# Sequence variants of an antibody Fv against a ParE-like toxin

The target was the ParE-like toxin of a type II ParDE toxin-antitoxin system from Hyphomicrobiales.

Target sequence: MEIVYLPSAVADLQWMRLYYSRVFPQGARRARQHLLATERLLADNPYAGEATGIADVREFPIRRTPFSIIYRVRSRRLEILRVWDQRGDPHKLGF

Starting antibody Fv, VH and VL: VH: EVQLVESGGGLVQPGGSLRLSCAASGFFSEYYDLSWVRQAPGKGPEWVANIKPDGDDKHYVDSVKGRFTISRDNAKNSLYLQMNSLRAEDTAVYYCARITRLRLMLLYWGQGTLVTVSS VL: DIQMTQSPSSLSASVGDRVTVTCRASEFLDNKLNWYQQKPGKAPKVLIYAANRLFSGVPSRFSGSGSGTDFTLTISSLQPEDFATYYCQQSKGTPLTFGQGTKLEIK

Predicted starting complex, target first:
């Protein structure tokens, strides 16, 4: 299944990259490896994420990071809606 | 289908020990926090212990600290609770559960295993 | 620890009734509160999250309201399958804590 990052998730990725470059630079390479591994897992297993309470929207954690992938399953693609820092207020996700 | 199956409950005397197991299937268990939640007869659920995916971060409710040990074996998709120095107030149904990161919801529960502590 | 207090402890009502259950927290939660339904012999299941958001697949007769410290679960037209115990759970901090429950009995 094709992975597509929506604009909201691109902005989140930019924030995540800044976070690791400034706060935890020695973890940046491993965090990227975990993100890529998570993308591959979800592409092969679109329903691996937990239900969020909203239909078709799921959450899957990125190992050894405070971040999760929030995504929506479509017929031919998996749309990444957010790369969410669990330390933030979930109300700001708009759902 | 997410499945969590508890085992190891039974009758034990005060001061005794039991080891509970939880077999996880139908999901990538190594990606999630796993918890033990207990429910005494006629009471609300009580979160007892939690373990992070890598097994290095464990949390306990104060009433069980020093007596209970949570552990996991990711190769076997299994969660464990070693319960020592058991007391009558530990009598409950013990559930293996999974807490979501987004809203701290307990979405997935096993069927439970009964632990009875009495003389 | 955050204390959660539910009222009433038990409640009897007829099919078709509008029913309310309340939950009060010992400190400000904002909207960090979940509601569960538990039937005898089964584990609880989620009905409402974030105080007022209906979990996908839960019947629309269930609704949640409130913020801060006072929260309400409402069933707008009670059905026979709604006989259960209802729990609130704060999701603000660890340890996660539940109310003592409200047992709903159908007349």
């Amino acid at each position: 299944m094709e992975i597509v990052y929506l604009p909201s998730a691109v902005a989140d990725l930019q924030w995540m990259r800044l976070y690791y470059s400034r706060v935890f630079p020695q973890g940046a390479r491993r965090a990227r490896q975990h993100l890529l591994a998570t993308e591959r897992l979800l592409a092969d297993n679109p329903y691996a994420g937990e239900a969020t309470g909203i239909a078709d929207v799921r959450e899957f954690p990125i190992r050894r990071t405070p971040f999760s992938i929030i995504y929506r399953v479509r017929s031919r693609r998996l749309e990444i809606l957010r790369v969410w820092d669990q330390r933030g207020d979930p109300h700001k996700l708009g759902f | 289908e997410v499945q969590l199956v508890e085992s190891g409950g039974g009758l034990v005397q005060p001061g005794g020990s039991l080891r509970l197991s939880c077999a996880a299937s139908g999901f990538f268990s190594e990606y999630y926090d796993l918890s033990w939640v207990r429910q005494a007869p006629g009471k609300g659920p009580e979160w007892v212990a939690n373990i992070k995916p890598d097994g290095d971060d464990k949390h306990y409710v104060d009433s069980v600290k020093g007596r209970f040990t949570i552990s996991r074996d990711n190769a076997k998709n299994s969660l464990y609770l070693q319960m020592n120095s058991l007391r009558a107030e530990d009598t409950a149904v013990y559930y293996c559960a999974r807490i979501t990161r987004l809203r701290l919801m307990l979405l997935y529960w096993g069927q439970g295993t009964l632990v009875t502590v009495s003389s | 620890d955050i204390q959660m207090t539910q009222s009433p402890s038990s409640l009897s009502a007829s099919v078709g009734d509008r029913v309310t259950v309340t939950c009060r927290a010992s400190e400000f939660l904002d909207n960090k509160l979940n509601w569960y339904q538990q039937k005898p012999g089964k584990a609880p299941k989620v009905l409402i999250y974030a105080a007022n958001r209906l979990f996908s697949g839960v019947p629309s007769r269930f609704s949640g309201s409130g913020s801060g410290t006072d929260f309400t679960l409402t069933i707008s037209s009670l059905q026979p399958e709604d006989f259960a115990t209802y729990y609130c759970q704060q999701s603000k901090g660890t340890p996660l804590t539940f109310g003592q429950g409200t047992k709903l009995e159908i007349k």

Structures and binding outcomes alike were computed, with no experiment behind them. Residues are numbered sequentially along each chain as shown.

## VH L102D

With the mutation L102D introduced into CDR-H3 of VH, the predicted verdict for binding was impairment, and the starting design remained the incumbent. Leu102 had packed against target Thr52, Trp84, Pro90, Leu93 and Phe95, while its backbone hydrogen-bonded to target Glu59. Asp102 lost all of this and sat close to Glu59. The likely reason is that a negative charge suits neither a greasy pocket nor an acidic neighbour.

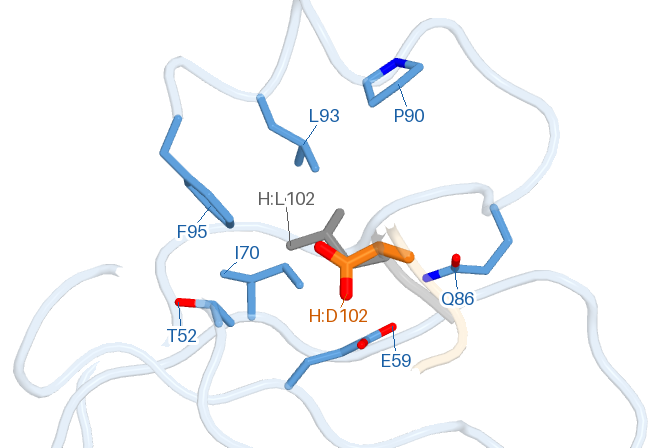
Close-up of VH L102D, with the old side chain in gray, the new one in orange and target residues Thr52, Glu59, Ile70, Gln86, Pro90, Leu93 and Phe95 in blue. Throughout, dashed lines are the polar contacts of just the one model drawn; the text goes by what most predictions agree on, which may be fewer bonds.

## VH R101M

Under the R101M variant, also in CDR-H3 of VH, interaction with the target was predicted to be unaffected, and the incumbent was kept. Arg101 had packed on target Pro61 and Gln86. Met101 held on to Pro61, exchanged Gln86 for Glu50 and Glu59, and added a backbone hydrogen bond to Glu50. Methionine is long and nonpolar, so it could plausibly replace the contacts made by the arginine chain without needing its charge.

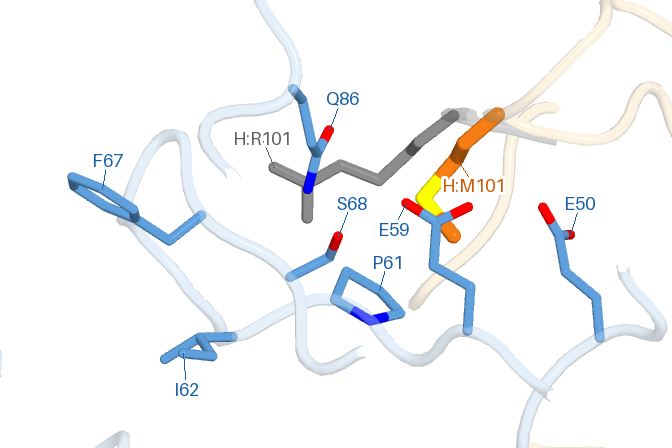
Close-up of VH R101M with target residues Glu50, Glu59, Pro61, Ile62, Phe67, Ser68 and Gln86.

## VH Y31K + VH L102N + VH R103F + VL F55Y

After Y31K in CDR-H1, L102N and R103F in CDR-H3 and F55Y in CDR-L2, binding to the target was predicted to be reduced by a large margin, and the incumbent stayed. Tyr31 had packed on target Leu41, Phe60, Pro61 and Arg63; Leu102 had filled its hydrophobic pocket; Arg103 had packed on Pro90 and hydrogen-bonded to the backbone of Phe95; and VL Phe55 had packed on Gly53. The variant's placement on the target was too uncertain for its new contacts to be read. Losing the greasy Leu102 side chain may have contributed, but the four mutations cannot be separated.

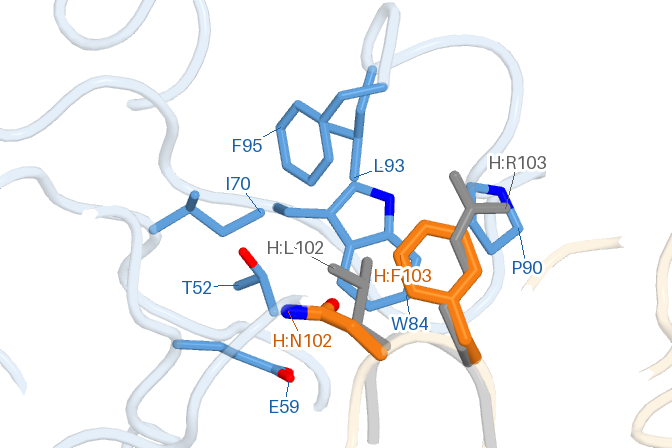
Close-up of VH L102N and VH R103F, the variant laid onto the earlier design's pose, with target residues Thr52, Glu59, Ile70, Trp84, Pro90, Leu93 and Phe95.

## VL S56Q

Introduced into CDR-L2 of the incumbent, S56Q was predicted to produce no net change in binding to the target, and it was not carried forward. Ser56 had shared a backbone-to-backbone hydrogen bond with target Gly53 and packed on Ala55. Gln56 kept both, reached Ile54 as well, and gained a side-chain hydrogen bond to the backbone of Ala55. VH Leu102 meanwhile lost its contact with Thr52, which may have offset the additions.

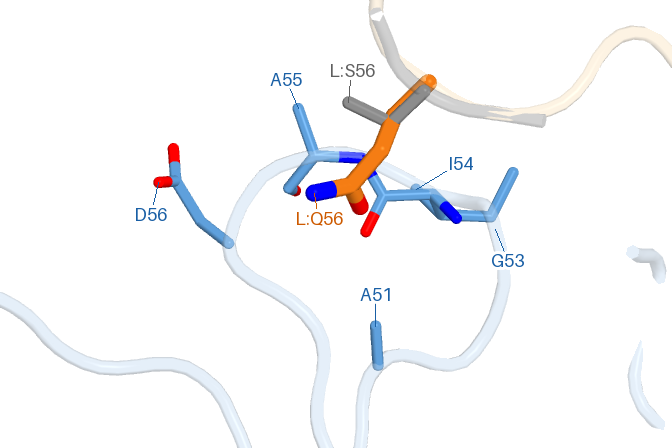
Close-up of VL S56Q with target residues Ala51, Gly53, Ile54, Ala55 and Asp56.

## VL K32R

With the incumbent as the baseline, K32R in CDR-L1 was predicted to raise affinity for the target, and the variant became the new incumbent. Lys32 had made only marginal contact with target Asp89, and Arg32 made no steady contact at all. Nearby, VL Asp30 gained a hydrogen bond to His91 and no longer crowded the like-charged Asp89, whereas VL Asn31 lost its hydrogen bond to His91 and VH Arg103 its packing on Pro90. These mixed changes do not clearly explain the gain.

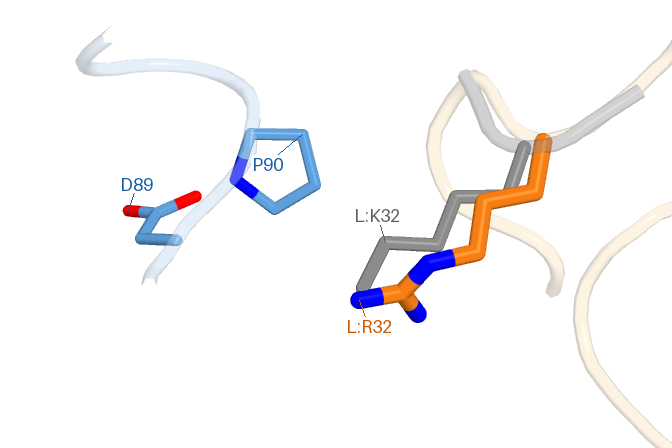
Close-up of VL K32R with target residues Asp89 and Pro90.

## VH L107I

The mutation L107I, in CDR-H3, was predicted to render the binder no more or less sticky toward the target, and the incumbent was retained. Leu107 had packed on target Ala51, and Ile107 did the same. The backbone of VH Leu102 also regained its hydrogen bond to Glu59. Leucine and isoleucine are both nonpolar and equal in size, which fits the flat result.

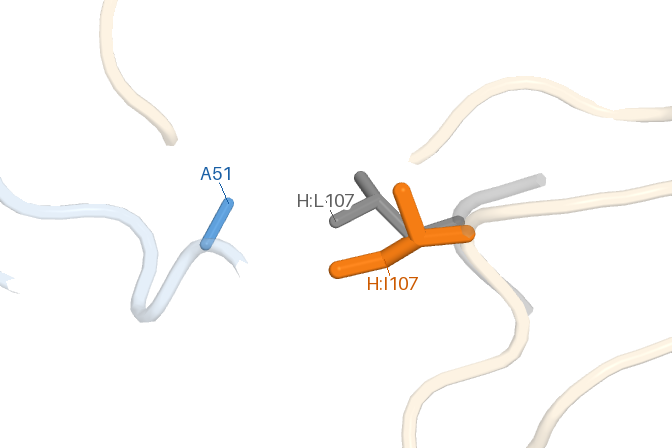
Close-up of VH L107I with target residue Ala51.

## VL N31Y

With N31Y introduced into CDR-L1, the predicted verdict for binding was improvement, and the mutation was carried forward. Asn31 had only grazed target His91. Tyr31 packed on His91 and hydrogen-bonded to Asp89. VH Arg103 recovered its packing on Pro90 and VL Arg53 gained a hydrogen bond to the backbone of Phe95, although VL Asp30 lost its own to His91. The larger aromatic side chain, with a hydroxyl group, probably suited this mixed polar and aromatic patch.

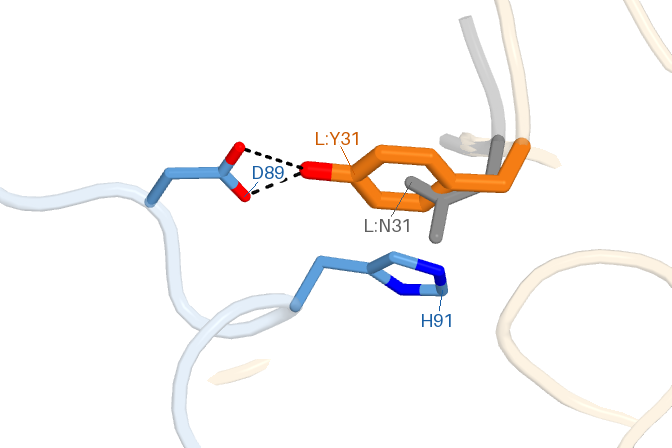
Close-up of VL N31Y with target residues Asp89 and His91.

## VH R103G + VL L29I + VL Y31S

Under the variant joining R103G in CDR-H3 with L29I and Y31S in CDR-L1, interaction with the target was predicted to be unaffected, so the incumbent stayed. Arg103 had packed on target Pro90 and hydrogen-bonded to the backbone of Phe95; Gly103 scarcely met Pro90. Ser31 lost the tyrosine's hydrogen bond to Asp89 and kept only a marginal contact with His91. Residue 29 had no steady contact in either form. Elsewhere, VH Asp56 formed a salt bridge with Arg64, VH Arg101 hydrogen-bonded to the backbone of Ile62 and VH Phe28 reached Phe60, while VH Tyr32 lost its hydrogen bond to the backbone of Ala48 and its packing on Glu50. The new contacts may have balanced the lost ones.

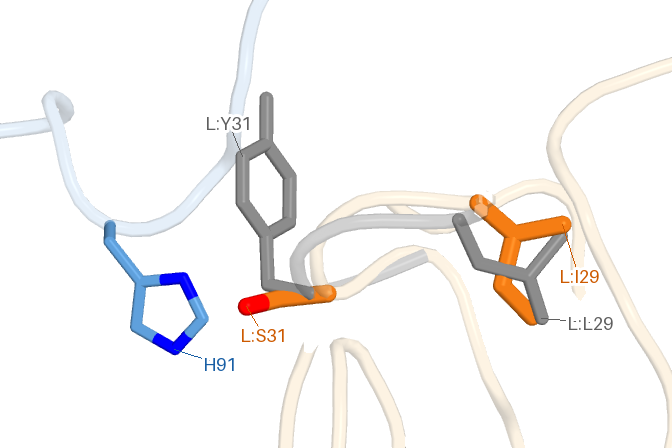
Close-up of VL Y31S and VL L29I, the old binder laid onto the new pose, with target residue His91.

## VL Y31R

After Y31R in CDR-L1, binding to the target was predicted to be reduced, and the incumbent was kept. Tyr31 had packed on target His91 and hydrogen-bonded to Asp89. Arg31 retained the packing but not the hydrogen bond. Its positive charge might have been expected to favour Asp89, yet no such pairing was modelled; the lost polar contact is the likeliest reason for the decline.

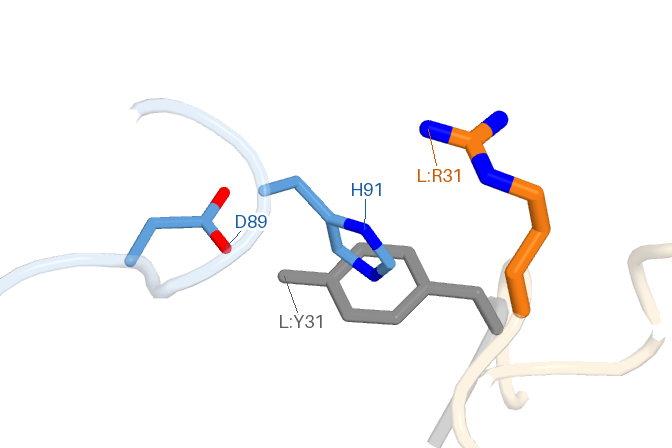
Close-up of VL Y31R with target residues Asp89 and His91.

## VH D57E

Introduced into CDR-H2 of the incumbent, D57E was predicted to produce no net change in binding to the target, and it was not adopted. Neither Asp57 nor Glu57 made steady contact with the target. The mutation preserved the negative charge at a position away from the interface, which fits the result. The one listed gain was remote: a hydrogen bond from VL Arg53 to the backbone of target Gly94.

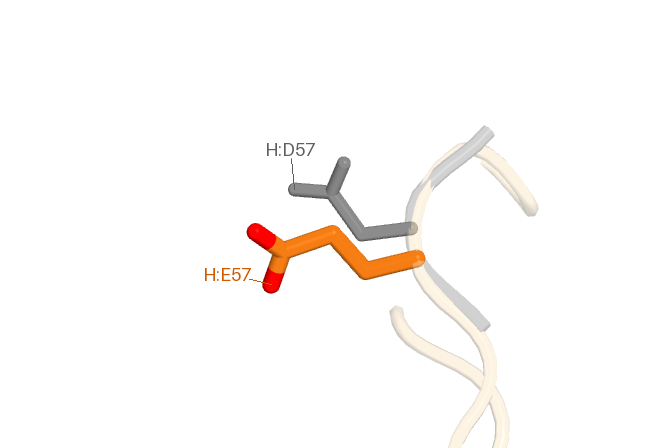
Close-up of VH D57E, with no target residue close enough to be drawn.

## VH F28Y + VH L102V + VL Y49N

With the incumbent as the baseline, F28Y in CDR-H1, L102V in CDR-H3 and Y49N in the VL framework were together predicted to lower affinity for the target, and the incumbent remained. Tyr28 exchanged packing on target Leu41 and Asn45 for a hydrogen bond to Asn45 and packing on Phe60, keeping Ala48. Val102 kept Glu59 but lost Ile70 and Leu93. Asn49 lost the tyrosine's packing on Gly53. Valine's shorter side chain may have filled the pocket less well, though the three effects were not isolated.

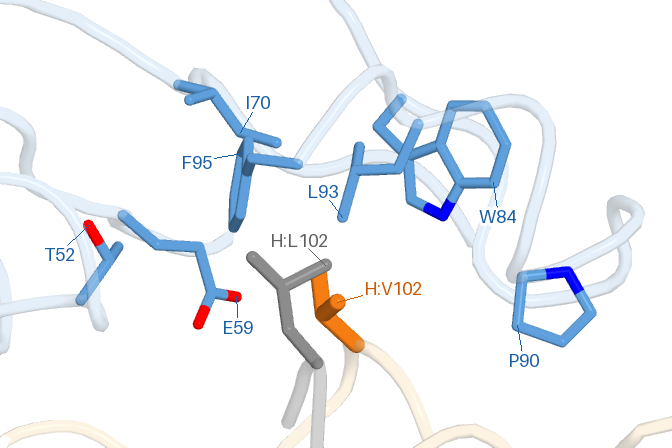
Close-up of VH L102V with target residues Thr52, Glu59, Ile70, Trp84, Pro90, Leu93 and Phe95.

## VH E30N

The mutation E30N, in CDR-H1, was predicted to render the binder no more or less sticky toward the target, and the incumbent was kept. Glu30 had made only slight contact with target Arg63. Asn30 gave up the negative charge but gained a backbone hydrogen bond to the same arginine. Since Glu30 had formed no salt bridge, little was probably lost with its charge.

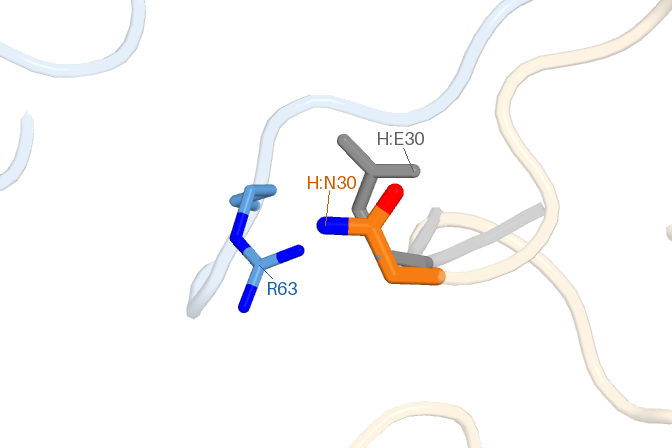
Close-up of VH E30N with target residue Arg63.

## VH E30N + VH L106F + VL F55R + VL S91A

With E30N in CDR-H1, L106F in CDR-H3, F55R in CDR-L2 and S91A in CDR-L3 introduced together, the predicted verdict for binding was improvement, and all four were carried forward. Asn30 only skimmed target Arg63 this time. Residues 106 and 91 had no steady contact before or after. Phe55 had packed on Gly53, while Arg55 merely brushed Ala51. VH Tyr108 gained a hydrogen bond to Glu50 and VH Leu102 reached Phe95, against losses at VH Tyr32 and VH Leu107. E30N had been neutral alone, so the gain probably needed at least one of the other three, but the contacts do not show which.

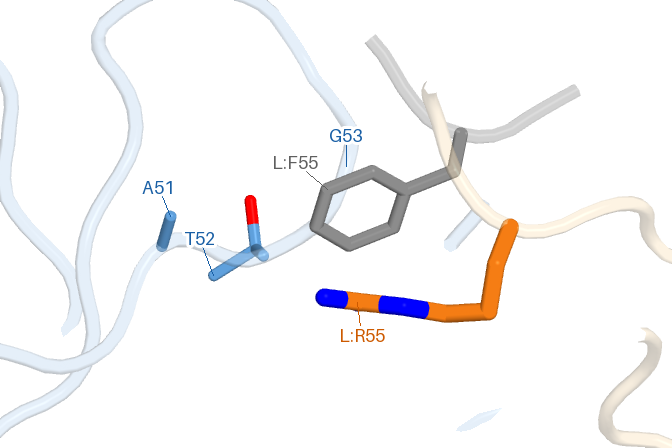
Close-up of VL F55R with target residues Ala51, Thr52 and Gly53.

## VH R103F + VL R55Y + VL G93K

Under the variant combining R103F in CDR-H3, R55Y in CDR-L2 and G93K in CDR-L3, interaction with the target was predicted to be strongly disfavoured, and the incumbent stayed. Arg103 had packed on target Pro90 and hydrogen-bonded to His91 and to the backbone of Phe95. Phe103 kept Pro90 and added Ile54, but could not replace the hydrogen bonds. Tyr55 packed on Gly53, and Lys93 found no steady contact. Hydrogen bonds from VH Tyr108 to Glu50 and from VL Tyr31 to Asp89 also disappeared. This loss of polar contacts is a plausible cause, but no single mutation can be blamed.

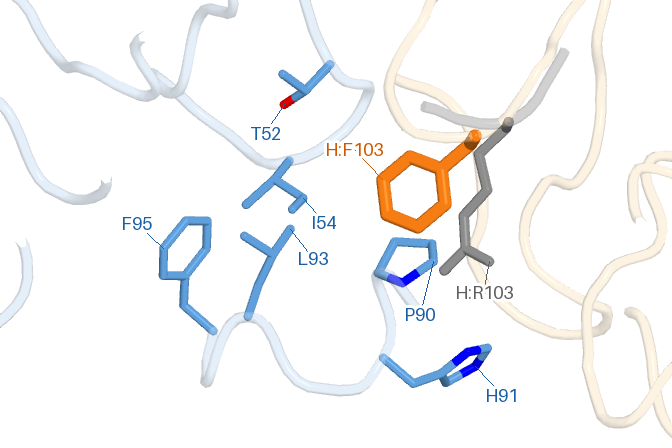
Close-up of VH R103F with target residues Thr52, Ile54, Pro90, His91, Leu93 and Phe95.

## VH R103G + VH L107G + VL G93S

After R103G and L107G in CDR-H3 and G93S in CDR-L3, binding to the target was predicted to be improved, and the three mutations were carried forward. Gly103 lost all of the arginine's contacts with target Pro90, His91 and Phe95. Leu107 had barely met Glu50, and Gly107 did not; residue 93 made no steady contact in either form. In exchange, VH Asp56 formed a salt bridge with Arg64, VH Thr100 hydrogen-bonded to Glu50, and VH Arg101 swapped its contacts with Glu59 and Ser68 for a hydrogen bond to the backbone of Thr65. Two small glycines may have let the loop settle differently, but the individual contributions remain unknown.

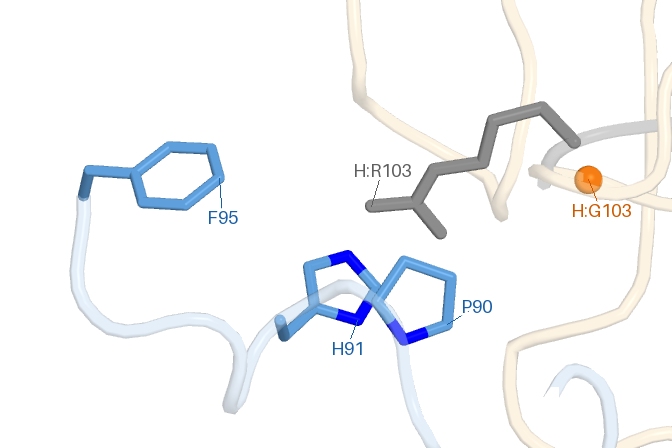
Close-up of VH R103G with target residues Pro90, His91 and Phe95.

## VH Y31Q + VH L102S + VL Y49T

Introduced into the incumbent, Y31Q in CDR-H1, L102S in CDR-H3 and Y49T in the VL framework were together predicted to produce a large loss in binding to the target, and the incumbent was kept. Gln31 still packed on target Leu41 and Phe60 but lost Pro61 and Arg63. Ser102 hydrogen-bonded to Glu59 through both backbone and side chain, yet gave up Thr52, Trp84 and Pro90. Thr49 lost the tyrosine's hydrogen bond to the backbone of Thr52. Smaller or more polar side chains probably left the hydrophobic surfaces poorly covered, with the shares of the three unresolved.

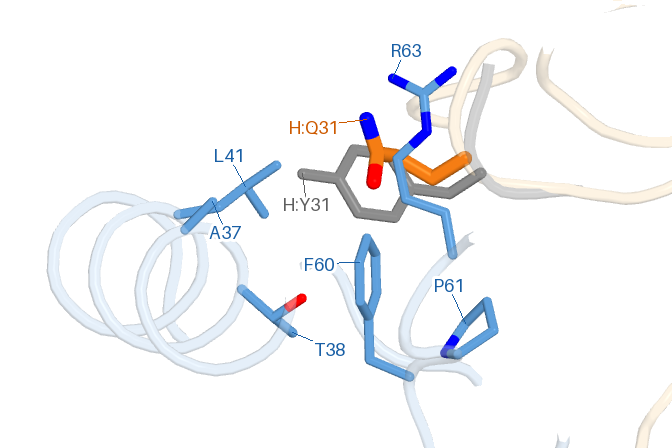
Close-up of VH Y31Q with target residues Ala37, Thr38, Leu41, Phe60, Pro61 and Arg63.

## VH D54Y + VL A50H + VL R53Y

With the incumbent as the baseline, D54Y in CDR-H2 and A50H and R53Y in CDR-L2 were together predicted to lower affinity for the target, and none was adopted. Asp54 had formed salt bridges with target Arg63 and Arg64; Tyr54 packed on both but offered only a hydrogen bond to Arg63. His50 kept Pro90 but lost a backbone hydrogen bond to His91. Tyr53 exchanged packing on His91 for contacts with Phe95, including a hydrogen bond to its backbone. Losing a negative charge beside two arginines is a likely contributor, though not an isolated one.

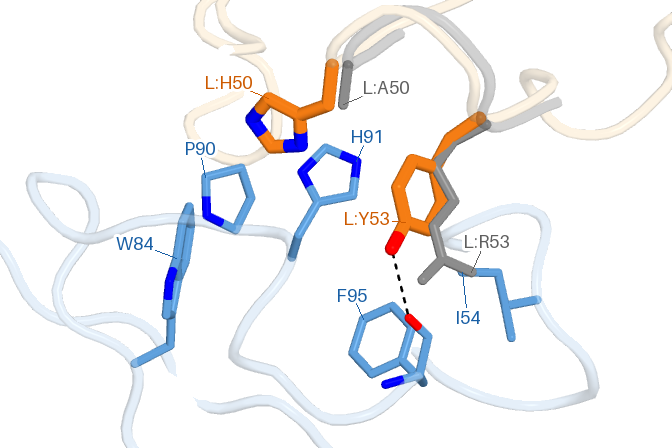
Close-up of VL R53Y and VL A50H with target residues Ile54, Trp84, Pro90, His91 and Phe95.

## Best predicted design

The best design was the incumbent carrying VH E30N, R103G, L106F and L107G with VL N31Y, K32R, F55R, S91A and G93S. It was predicted to bind far better than the starting design.

Final antibody Fv, VH and VL: VH: EVQLVESGGGLVQPGGSLRLSCAASGFFSNYYDLSWVRQAPGKGPEWVANIKPDGDDKHYVDSVKGRFTISRDNAKNSLYLQMNSLRAEDTAVYYCARITRLGLMFGYWGQGTLVTVSS VL: DIQMTQSPSSLSASVGDRVTVTCRASEFLDYRLNWYQQKPGKAPKVLIYAANRLRSGVPSRFSGSGSGTDFTLTISSLQPEDFATYYCQQAKSTPLTFGQGTKLEIK

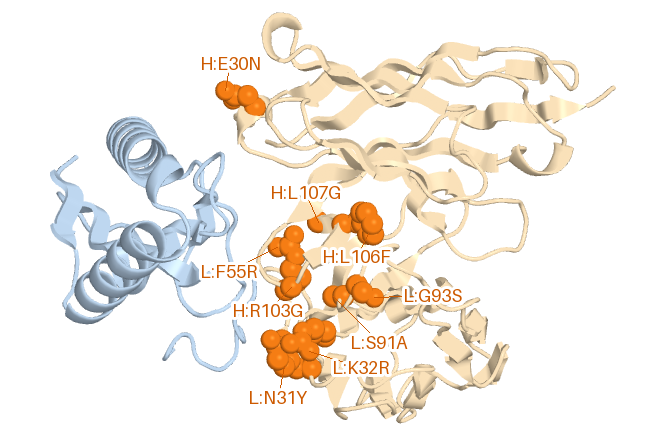
The whole final complex, with the target in pale blue, the binder in pale orange and the side chains that differ from the start as orange spheres.

## What this target favours in a binder

The predictions favoured a leucine at VH 102, set against target Thr52, Trp84 and Pro90. Aspartate alone was unfavourable there, and asparagine, valine and serine appeared only in combinations that lost. Tyrosine at VH 31, covering Leu41, Phe60, Pro61 and Arg63, and at VL 49, beside Thr52, also looked worth keeping, though replacements were tested only in groups.

Charge mattered around the rim. Acidic residues at VH 54 and 56 matched target Arg63 and Arg64, while VH Arg98 and, in the final model, VL Arg55 paired with Glu50. The evidence for VL Arg55 came from combinations. Acidic side chains near Glu59 are best avoided.

At VL 31, tyrosine was favoured over asparagine and arginine near Asp89 and His91, although serine was tolerated in one combination. At VL 32, arginine was preferred to lysine for reasons the contacts left open. At VH 103, glycine was accepted in two combinations, whereas phenylalanine appeared only in two heavily losing ones. Conservative changes at VH 57 and 107, and the single mutations R101M and E30N in VH and S56Q in VL, were predicted to matter little.